Recognition of a Blattodea globin by a minibinder

This site on a globin domain-containing protein from Blattodea mixes aromatic and aliphatic side chains with histidines, serines and lysines. A binder must cover the nonpolar surface while finding partners for the polar groups it removes from water. All structures and binding outcomes described here come from computation, and none from measurement.

Target sequence: MGNPLSSLTGGGTNPAMDLPDPDTGLTPREKTAVRRIWDIVKADTKQNGVDLLVMFFEVNPSYQRHFKSFKDVPLKDLPRNSKFQAHCTSVMYALTSIVDNLDDTGCLVEMLTKLGQNHHRHGISRQEFIDLKTTVLKLLKKKLGSKFTTEDEAAWNKTLDVAYSVIFKGLDKSQGSGSK

Starting minibinder, 71 residues: NEEELNAQIDVTIDELEDEDEEAVEVLKIIRKGDRSKETIEEAKKILKKYPSSNFFIEININYLLKLLEQQ

In silico complex, binder last:
């Protein structure tokens, strides 16, 4: 008798689980992995948000100066700073919103396009997004260890790349006004 | 959720203090306890019109807008 869980899920051999979403390119298998990992992270959203942004500023100190609320707060004191904690919650909400809308691609694309359009001057640069993506992946690996498999990492990386591409498509529209 | 709303208002006031006095003023009214539909809708309108140049501050504003819509 084989593994009953693999039988019951059907996911391992079901070819529909590998059909890409026409709007995002994400497969149902990838979306399932992203949601499963994020459900673990959401068990301690506040602390995980703090750990994420502390790690981000530790590697990229210049990014902290963008925040009047805590630009002069030493990195070691940020975890106890209530305004920093509030910012971390906002970032975790943004990530949670992406994960929650993986099957509502119209909403996901609209949300991310608007975010890119609103930041035409001093918004996130392509390098800042790469650095943020790298930090998210590093945090997930650190927090989950072997529970964060190579397949999980690839699914998360792809999801963040999709979000990046939609945000910057929106940014390009606001800067260029589109057509040539 | 009162605590979350107040924390997001406080961060947003700090970040907009020298950039958007209209947004700061209406948020202070809400911070002091005015949860009227009129004041909430005015705050949402003002925040949506603010052209933030900082991606991370816009993330804060988006979460604040979500909390205000729940009022």
């Amino acid at each position: 008798m084989g593994n009953p869980l693999s039988s019951l899920t059907g996911g391992g051999t079901n070819p529909a689980m590998d059909l890409p979403d026409p709007d995002t390119g994400l497969t149902p298998r990838e979306k399932t992995a992203v949601r499963r990992i994020w459900d673990i992270v959401k068990a301690d959203t506040k602390q995980n948000g703090v750990d994420l942004l502390v790690m981000f500023f530790e590697v990229n100190p210049s990014y902290q100066r963008h925040f009047k609320s805590f630009k002069d707060v030493p990195l070691k004191d940020l975890p106890r700073n209530s305004k920093f904690q509030a910012h971390c919650t906002s970032v975790m909400y943004a990530l949670t919103s992406i994960v929650d809308n993986l099957d509502d691609t119209g909403c996901l694309v609209e949300m991310l396009t608007k975010l890119g359009q609103n930041h035409h001057r001093h918004g996130i640069s392509r390098q800042e997004f790469i650095d943020l993506k790298t930090t998210v992946l590093k945090l997930l690996k650190k927090k989950l260890g072997s529970k964060f498999t190579t397949e999980d990492e690839a699914a998360w990386n792809k999801t963040l790349d999709v979000a990046y591409s939609v945000i910057f498509k929106g940014l390009d529209k606001s800067q260029g006004s589109g057509s040539k | 959720n009162e605590e979350e709303l107040n924390a997001q208002i406080d961060v947003t006031i700090d970040e907009l203090e020298d950039e958007d006095e209209e947004a700061v003023e209406v948020l202070k009214i809400i911070r002091k306890g005015d949860r009227s539909k009129e004041t909430i809708e005015e705050a949402k309108k003002i925040l949506k019109k603010y052209p933030s140049s900082n991606f991370f501050i816009e993330i804060n504003i988006n979460y604040l807008l979500k909390l205000l819509e729940q009022q």

The binder meets the target mainly through helices 1 and 4. Each mutant is compared with the baseline, the best design so far, which is initially the starting sequence.

1. The mutant p.Tyr63Phe + p.Lys66His alters helix 4, where Tyr63 lies against target Thr89, Ser90 and Tyr93, and Lys66 also rests on Tyr93. Predicted binding is improved, and both substitutions enter the baseline. Phe63 keeps the same neighbours, while His66 both touches and hydrogen-bonds to target Tyr93. The binder's hydroxyl appears dispensable and the new bond may help, but neither substitution is tested alone.

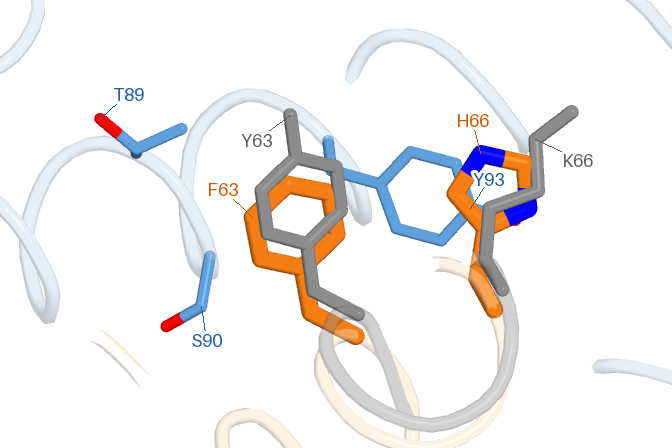
The substitutions p.Tyr63Phe + p.Lys66His beside target Thr89, Ser90 and Tyr93, with old side chains gray, new ones orange and target residues blue. Each close-up shows one of several predicted models, with close polar atoms joined by dashes; a bond that most other predictions lack is treated as absent in the text.

2. In helix 1, p.Gln8Arg replaces a glutamine that touches target Ala86. Predicted binding is greatly reduced, and Gln8 stays. No reliable bound arrangement emerges, so contacts cannot explain the loss. A long, positively charged side chain may be hard to accommodate against this uncharged patch.

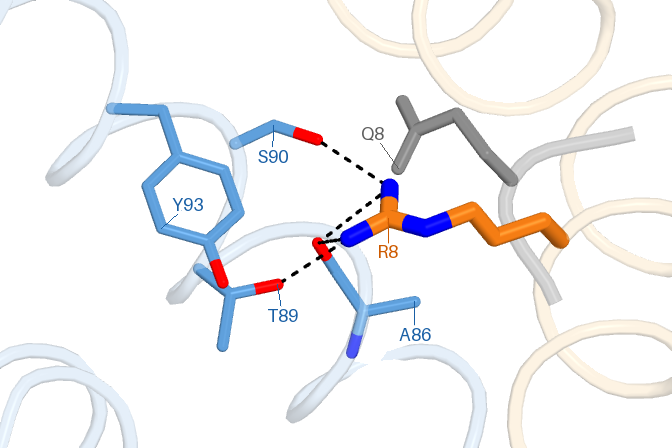
The substitution p.Gln8Arg with target Ala86, Thr89, Ser90 and Tyr93.

3. The pair p.Asp14Glu + p.Glu58Trp changes two acids: Asp14 touches target Ser69 and forms a salt bridge with Lys83, while binder Glu58 leans on target Leu115. The mutant is discarded, its predicted binding sharply reduced. Glu14 preserves the salt bridge, and Trp58 reaches target Leu115, Asn118 and His119. These contacts do not account for the loss, which could stem from either substitution.

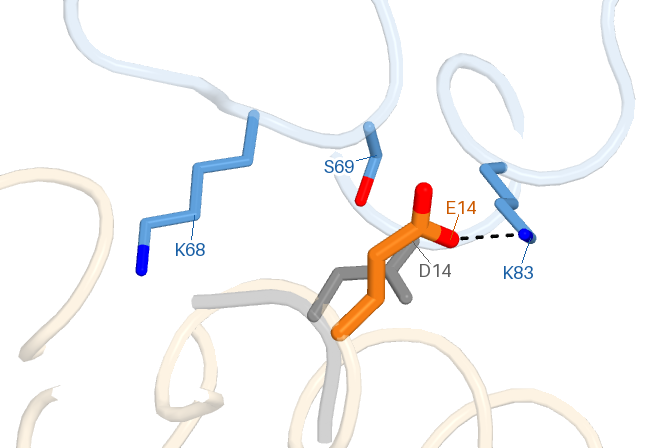
The substitution p.Asp14Glu with target Lys68, Ser69 and Lys83.

4. Near the start of helix 1, p.Glu4Leu replaces a glutamate that only grazes target Thr89. Predicted binding is reduced, so the baseline stands. Leu4 settles against target Ala86 and Thr89, but binder Glu15 loses contacts with target Phe67 and Lys68. Packing gained at one end of the helix may come at the expense of the other.

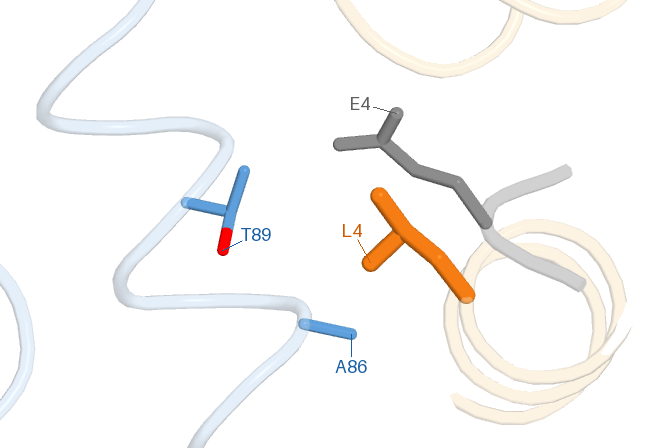
The substitution p.Glu4Leu with target Ala86 and Thr89.

5. Two helix 4 side chains are shortened in p.Ile59Val + p.Asn60Ser. Ile59 sits against target Ser90 and Val91, and Asn60 hydrogen-bonds to target His87 and Ser90. Neither substitution is kept, as predicted binding is reduced. Val59 retains its neighbours, while Ser60 bonds only to His87. Less buried nonpolar surface, the missing hydrogen bond, or both could be responsible.

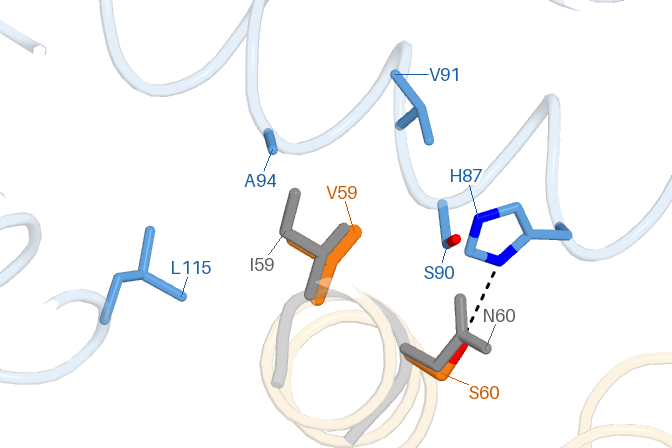
The substitutions p.Ile59Val + p.Asn60Ser with target His87, Ser90, Val91, Ala94 and Leu115.

6. The mutant p.Asn60Tyr + p.His66Asn exchanges Asn60, bonded to target His87 and Ser90, and His66, bonded to target Tyr93. Predicted binding is strongly reduced, leaving the baseline in place. The binder cannot be placed with confidence. Tyrosine may be too large for the asparagine's polar niche, although losing the histidine could also matter.

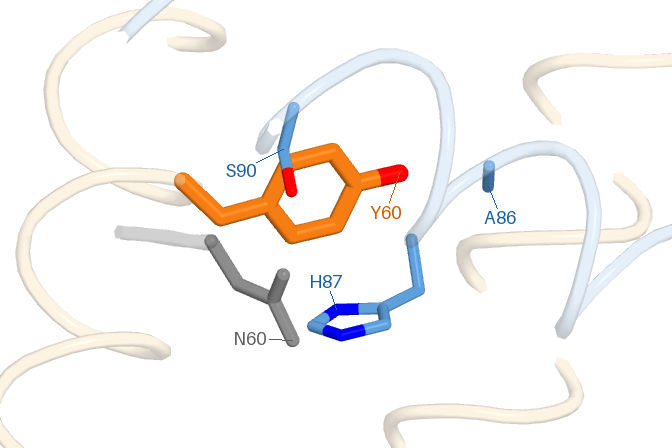
The substitution p.Asn60Tyr, overlaid on the baseline pose, with target Ala86, His87 and Ser90.

7. In p.Gln8Trp + p.Phe63Val, helix 1 gains an aromatic side chain and helix 4 gives one up. Gln8 touches target Ala86, and Phe63 covers target Thr89, Ser90 and Tyr93. Predicted binding is reduced, and the pair is dropped. Trp8 now spans target Ala86, Thr89 and Ser90, leaving Val63 only Tyr93. The binder shifts, and its Asp14 loses the salt bridge to target Lys83, suggesting that the redistributed bulk disturbs the wider fit.

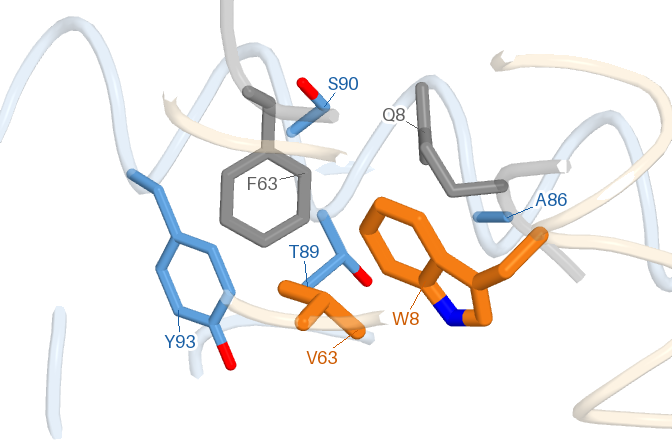
The substitutions p.Gln8Trp + p.Phe63Val with target Ala86, Thr89, Ser90 and Tyr93.

8. The substitution p.Phe56Trp enlarges a helix 4 ring lodged among the target's own Phe56, Phe67, His87, Glu128 and Leu132. Predicted binding is improved, and Trp56 joins the baseline. The indole keeps contact with target Phe67 and His87 and reaches Val91 and Ile124, while binder Phe55 also gains Ile124 as a neighbour. The larger ring probably fills this largely nonpolar pocket more completely.

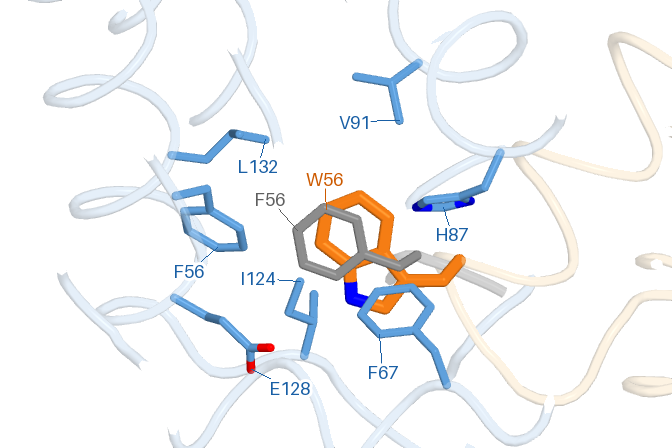
The substitution p.Phe56Trp with target Phe56, Phe67, His87, Val91, Ile124, Glu128 and Leu132.

9. A charge is reversed in p.Glu58Arg, where the glutamate currently touches target Leu115 and hydrogen-bonds to Asn118. With predicted binding greatly reduced, the baseline is retained. Modelling yields no dependable complex, but arginine's length and repulsion from nearby target Lys114 are plausible causes.

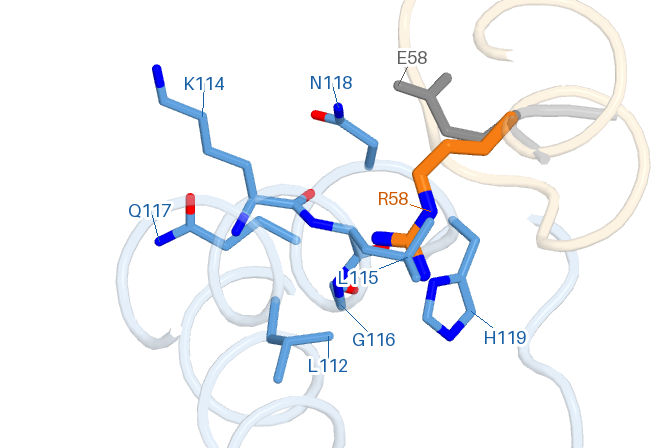
The substitution p.Glu58Arg, overlaid on the baseline pose, with target Lys114, Leu115, Asn118 and their neighbours.

10. Two aromatic residues become aliphatic in p.Trp56Leu + p.Phe63Val. Trp56 contacts target Phe67, His87, Val91 and Ile124, and Phe63 lies across target Thr89, Ser90 and Tyr93. Predicted binding is much reduced, so both rings stay. Leu56 remains in the pocket but misses His87, Val91 and Ile124, and Val63 no longer reaches Thr89. Incomplete filling is the likely cause, though each position's share is unknown.

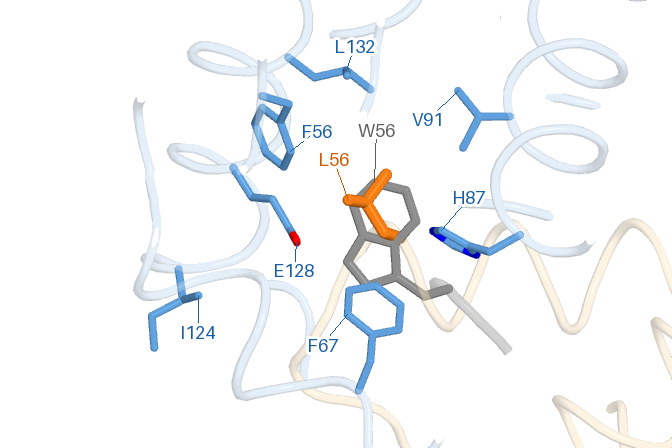
The substitution p.Trp56Leu with target Phe56, Phe67, His87, Val91, Ile124, Glu128 and Leu132.

11. The mutant p.Asp14Leu + p.Ile59Leu replaces Asp14, which bonds to target Ser69 and pairs with Lys83, and Ile59, which nestles among target Ser90, Val91, Ala94 and Leu115. Predicted binding is severely reduced, and neither leucine is adopted. The bound geometry is too uncertain to interpret. Removing the carboxylate rules out its salt bridge, and different branching at position 59 may also fit poorly.

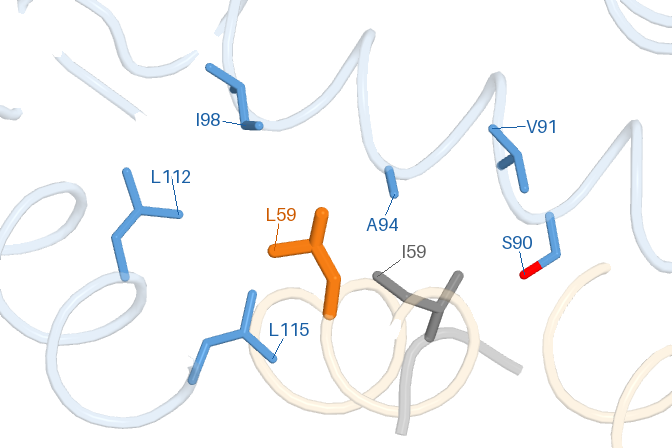
The substitution p.Ile59Leu with target Ser90, Val91, Ala94, Ile98, Leu112 and Leu115.

12. The pair p.Pro51Asn + p.Glu58Gln changes a loop proline that brushes target Arg121 and the glutamate beside target Leu115 and Asn118. This mutant becomes the baseline, because predicted binding is improved. Asn51 makes no lasting target contact, while Gln58 lies against target Lys114 and Leu115. Binder Glu15 also regains contacts with target Lys68 and Ser69. A neutral amide may be easier to bury beside leucine than a carboxylate, but the altered loop could contribute too.

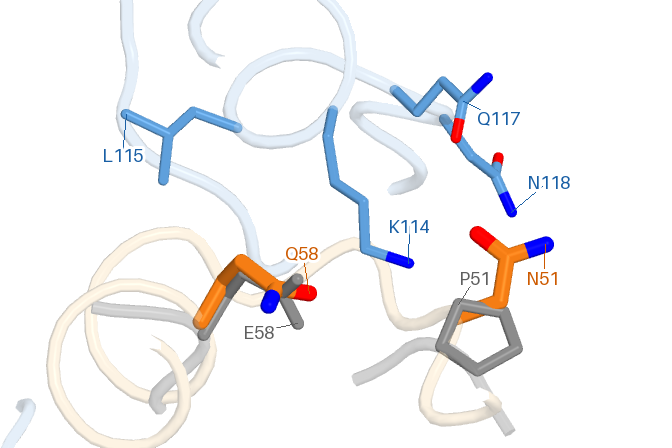
The substitutions p.Pro51Asn + p.Glu58Gln with target Lys114, Leu115, Gln117 and Asn118.

13. In p.Gln8Leu + p.Leu65Ile, the outgoing Gln8 touches target Ala86 and hydrogen-bonds to Ser90, whereas Leu65 in helix 4 has no persistent target partner. Predicted binding is essentially unchanged, and the baseline stays. Leu8 still touches Ala86, and binder Asn60 picks up a bond to Ser90, perhaps offsetting the one lost.

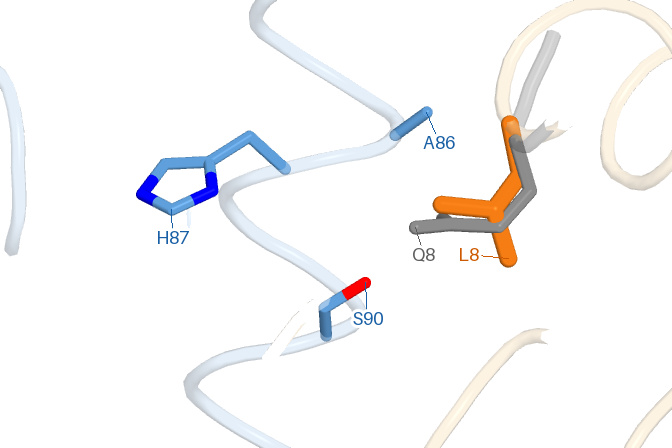
The substitution p.Gln8Leu with target Ala86, His87 and Ser90.

14. The mutant p.Thr12Val + p.Asn62Asp alters Thr12 in helix 1, which lacks stable target contacts, and Asn62 in helix 4, which skims target Tyr93 and Leu115. Predicted binding is about the same, and neither is carried forward. Val12 and Asp62 remain just as peripheral, which probably explains the tolerance.

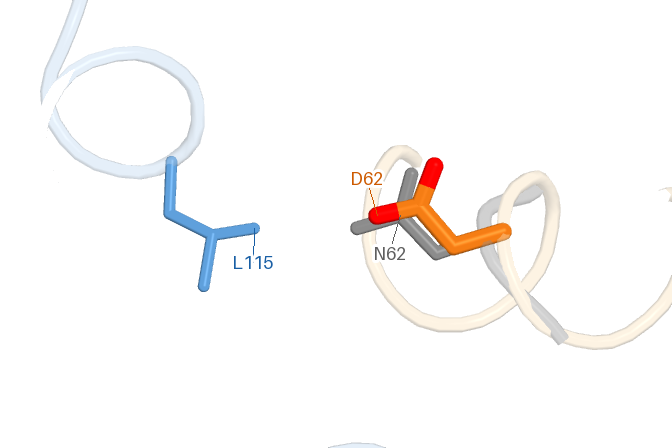
The substitution p.Asn62Asp with target Leu115.

15. The combination p.Gln8Leu + p.Asn62Asp revisits the glutamine on target Ala86 and Ser90 and the asparagine near target Tyr93 and Leu115. The baseline holds, with predicted binding effectively unchanged. Leu8 keeps Ala86, Asp62 stays at the margin, and binder Asn60 again bonds to target Ser90. The glutamine's hydrogen bond thus seems replaceable.

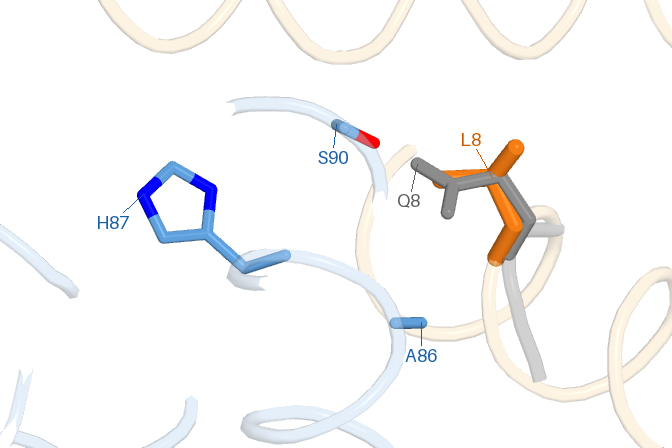
The substitution p.Gln8Leu beside target Ala86, His87 and Ser90.

16. Polarity moves between the helices in p.Glu15Leu + p.Phe55Asn. Glu15 touches target Phe67 and hydrogen-bonds to the loop at Lys68 and Ser69, while Phe55 rests on target Leu115 and Ile124. Predicted binding is roughly unchanged, and the mutant is set aside. Leu15 only grazes Phe67, but Asn55 hydrogen-bonds to the backbone of Leu115 and Ile124. Gains at one position may balance losses at the other.

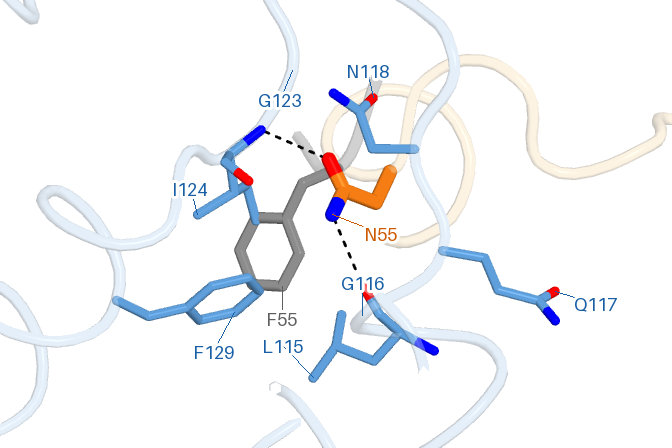
The substitution p.Phe55Asn with target Leu115, Asn118, Ile124 and their neighbours.

The best design is mutant 12, carrying p.Pro51Asn + p.Phe56Trp + p.Glu58Gln + p.Tyr63Phe + p.Lys66His. Its predicted binding is greatly improved over the start, and its interface is modelled with confidence.

Final sequence: NEEELNAQIDVTIDELEDEDEEAVEVLKIIRKGDRSKETIEEAKKILKKYNSSNFWIQININFLLHLLEQQ

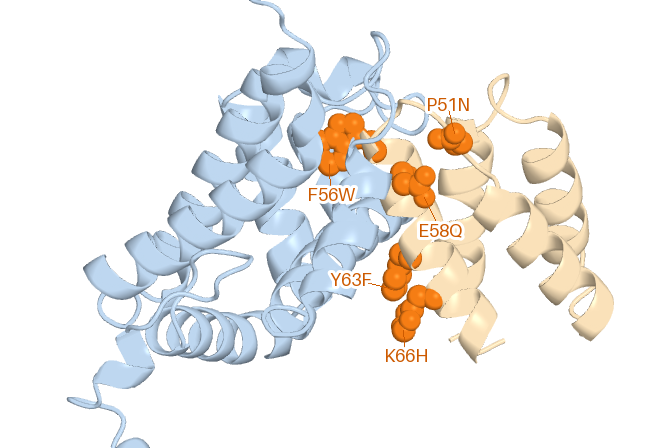
The final complex, with the target pale blue, the binder pale orange and side chains that differ from the start as orange spheres.

For this target, the predictions favor a binder anchored by helix 4. The clearest preference is for tryptophan at position 56, in the pocket lined by target Phe67, His87, Val91 and Ile124. Evidence from paired substitutions supports binder Ile59 against target Val91, a compact polar Asn60 at target His87, neutral Gln58 beside target Lys114 and Leu115, and the rings of Phe63 and His66 on target Tyr93. On helix 1, the favored design keeps Asp14 paired with target Lys83.

Binder position 8 accepts glutamine or leucine, and positions 12, 62 and 65 tolerate the modest changes tried. Binder Glu15 and Phe55 can be exchanged together for leucine and asparagine with little predicted effect. The predictions argue against arginine at 8 or 58 and leucine at 4. Less certainly, because the substitutions come in pairs, they disfavor large aromatics at 8, 58 or 60, smaller aliphatic residues at 56 and 63, and replacement of Asp14 or Ile59 even by close chemical relatives.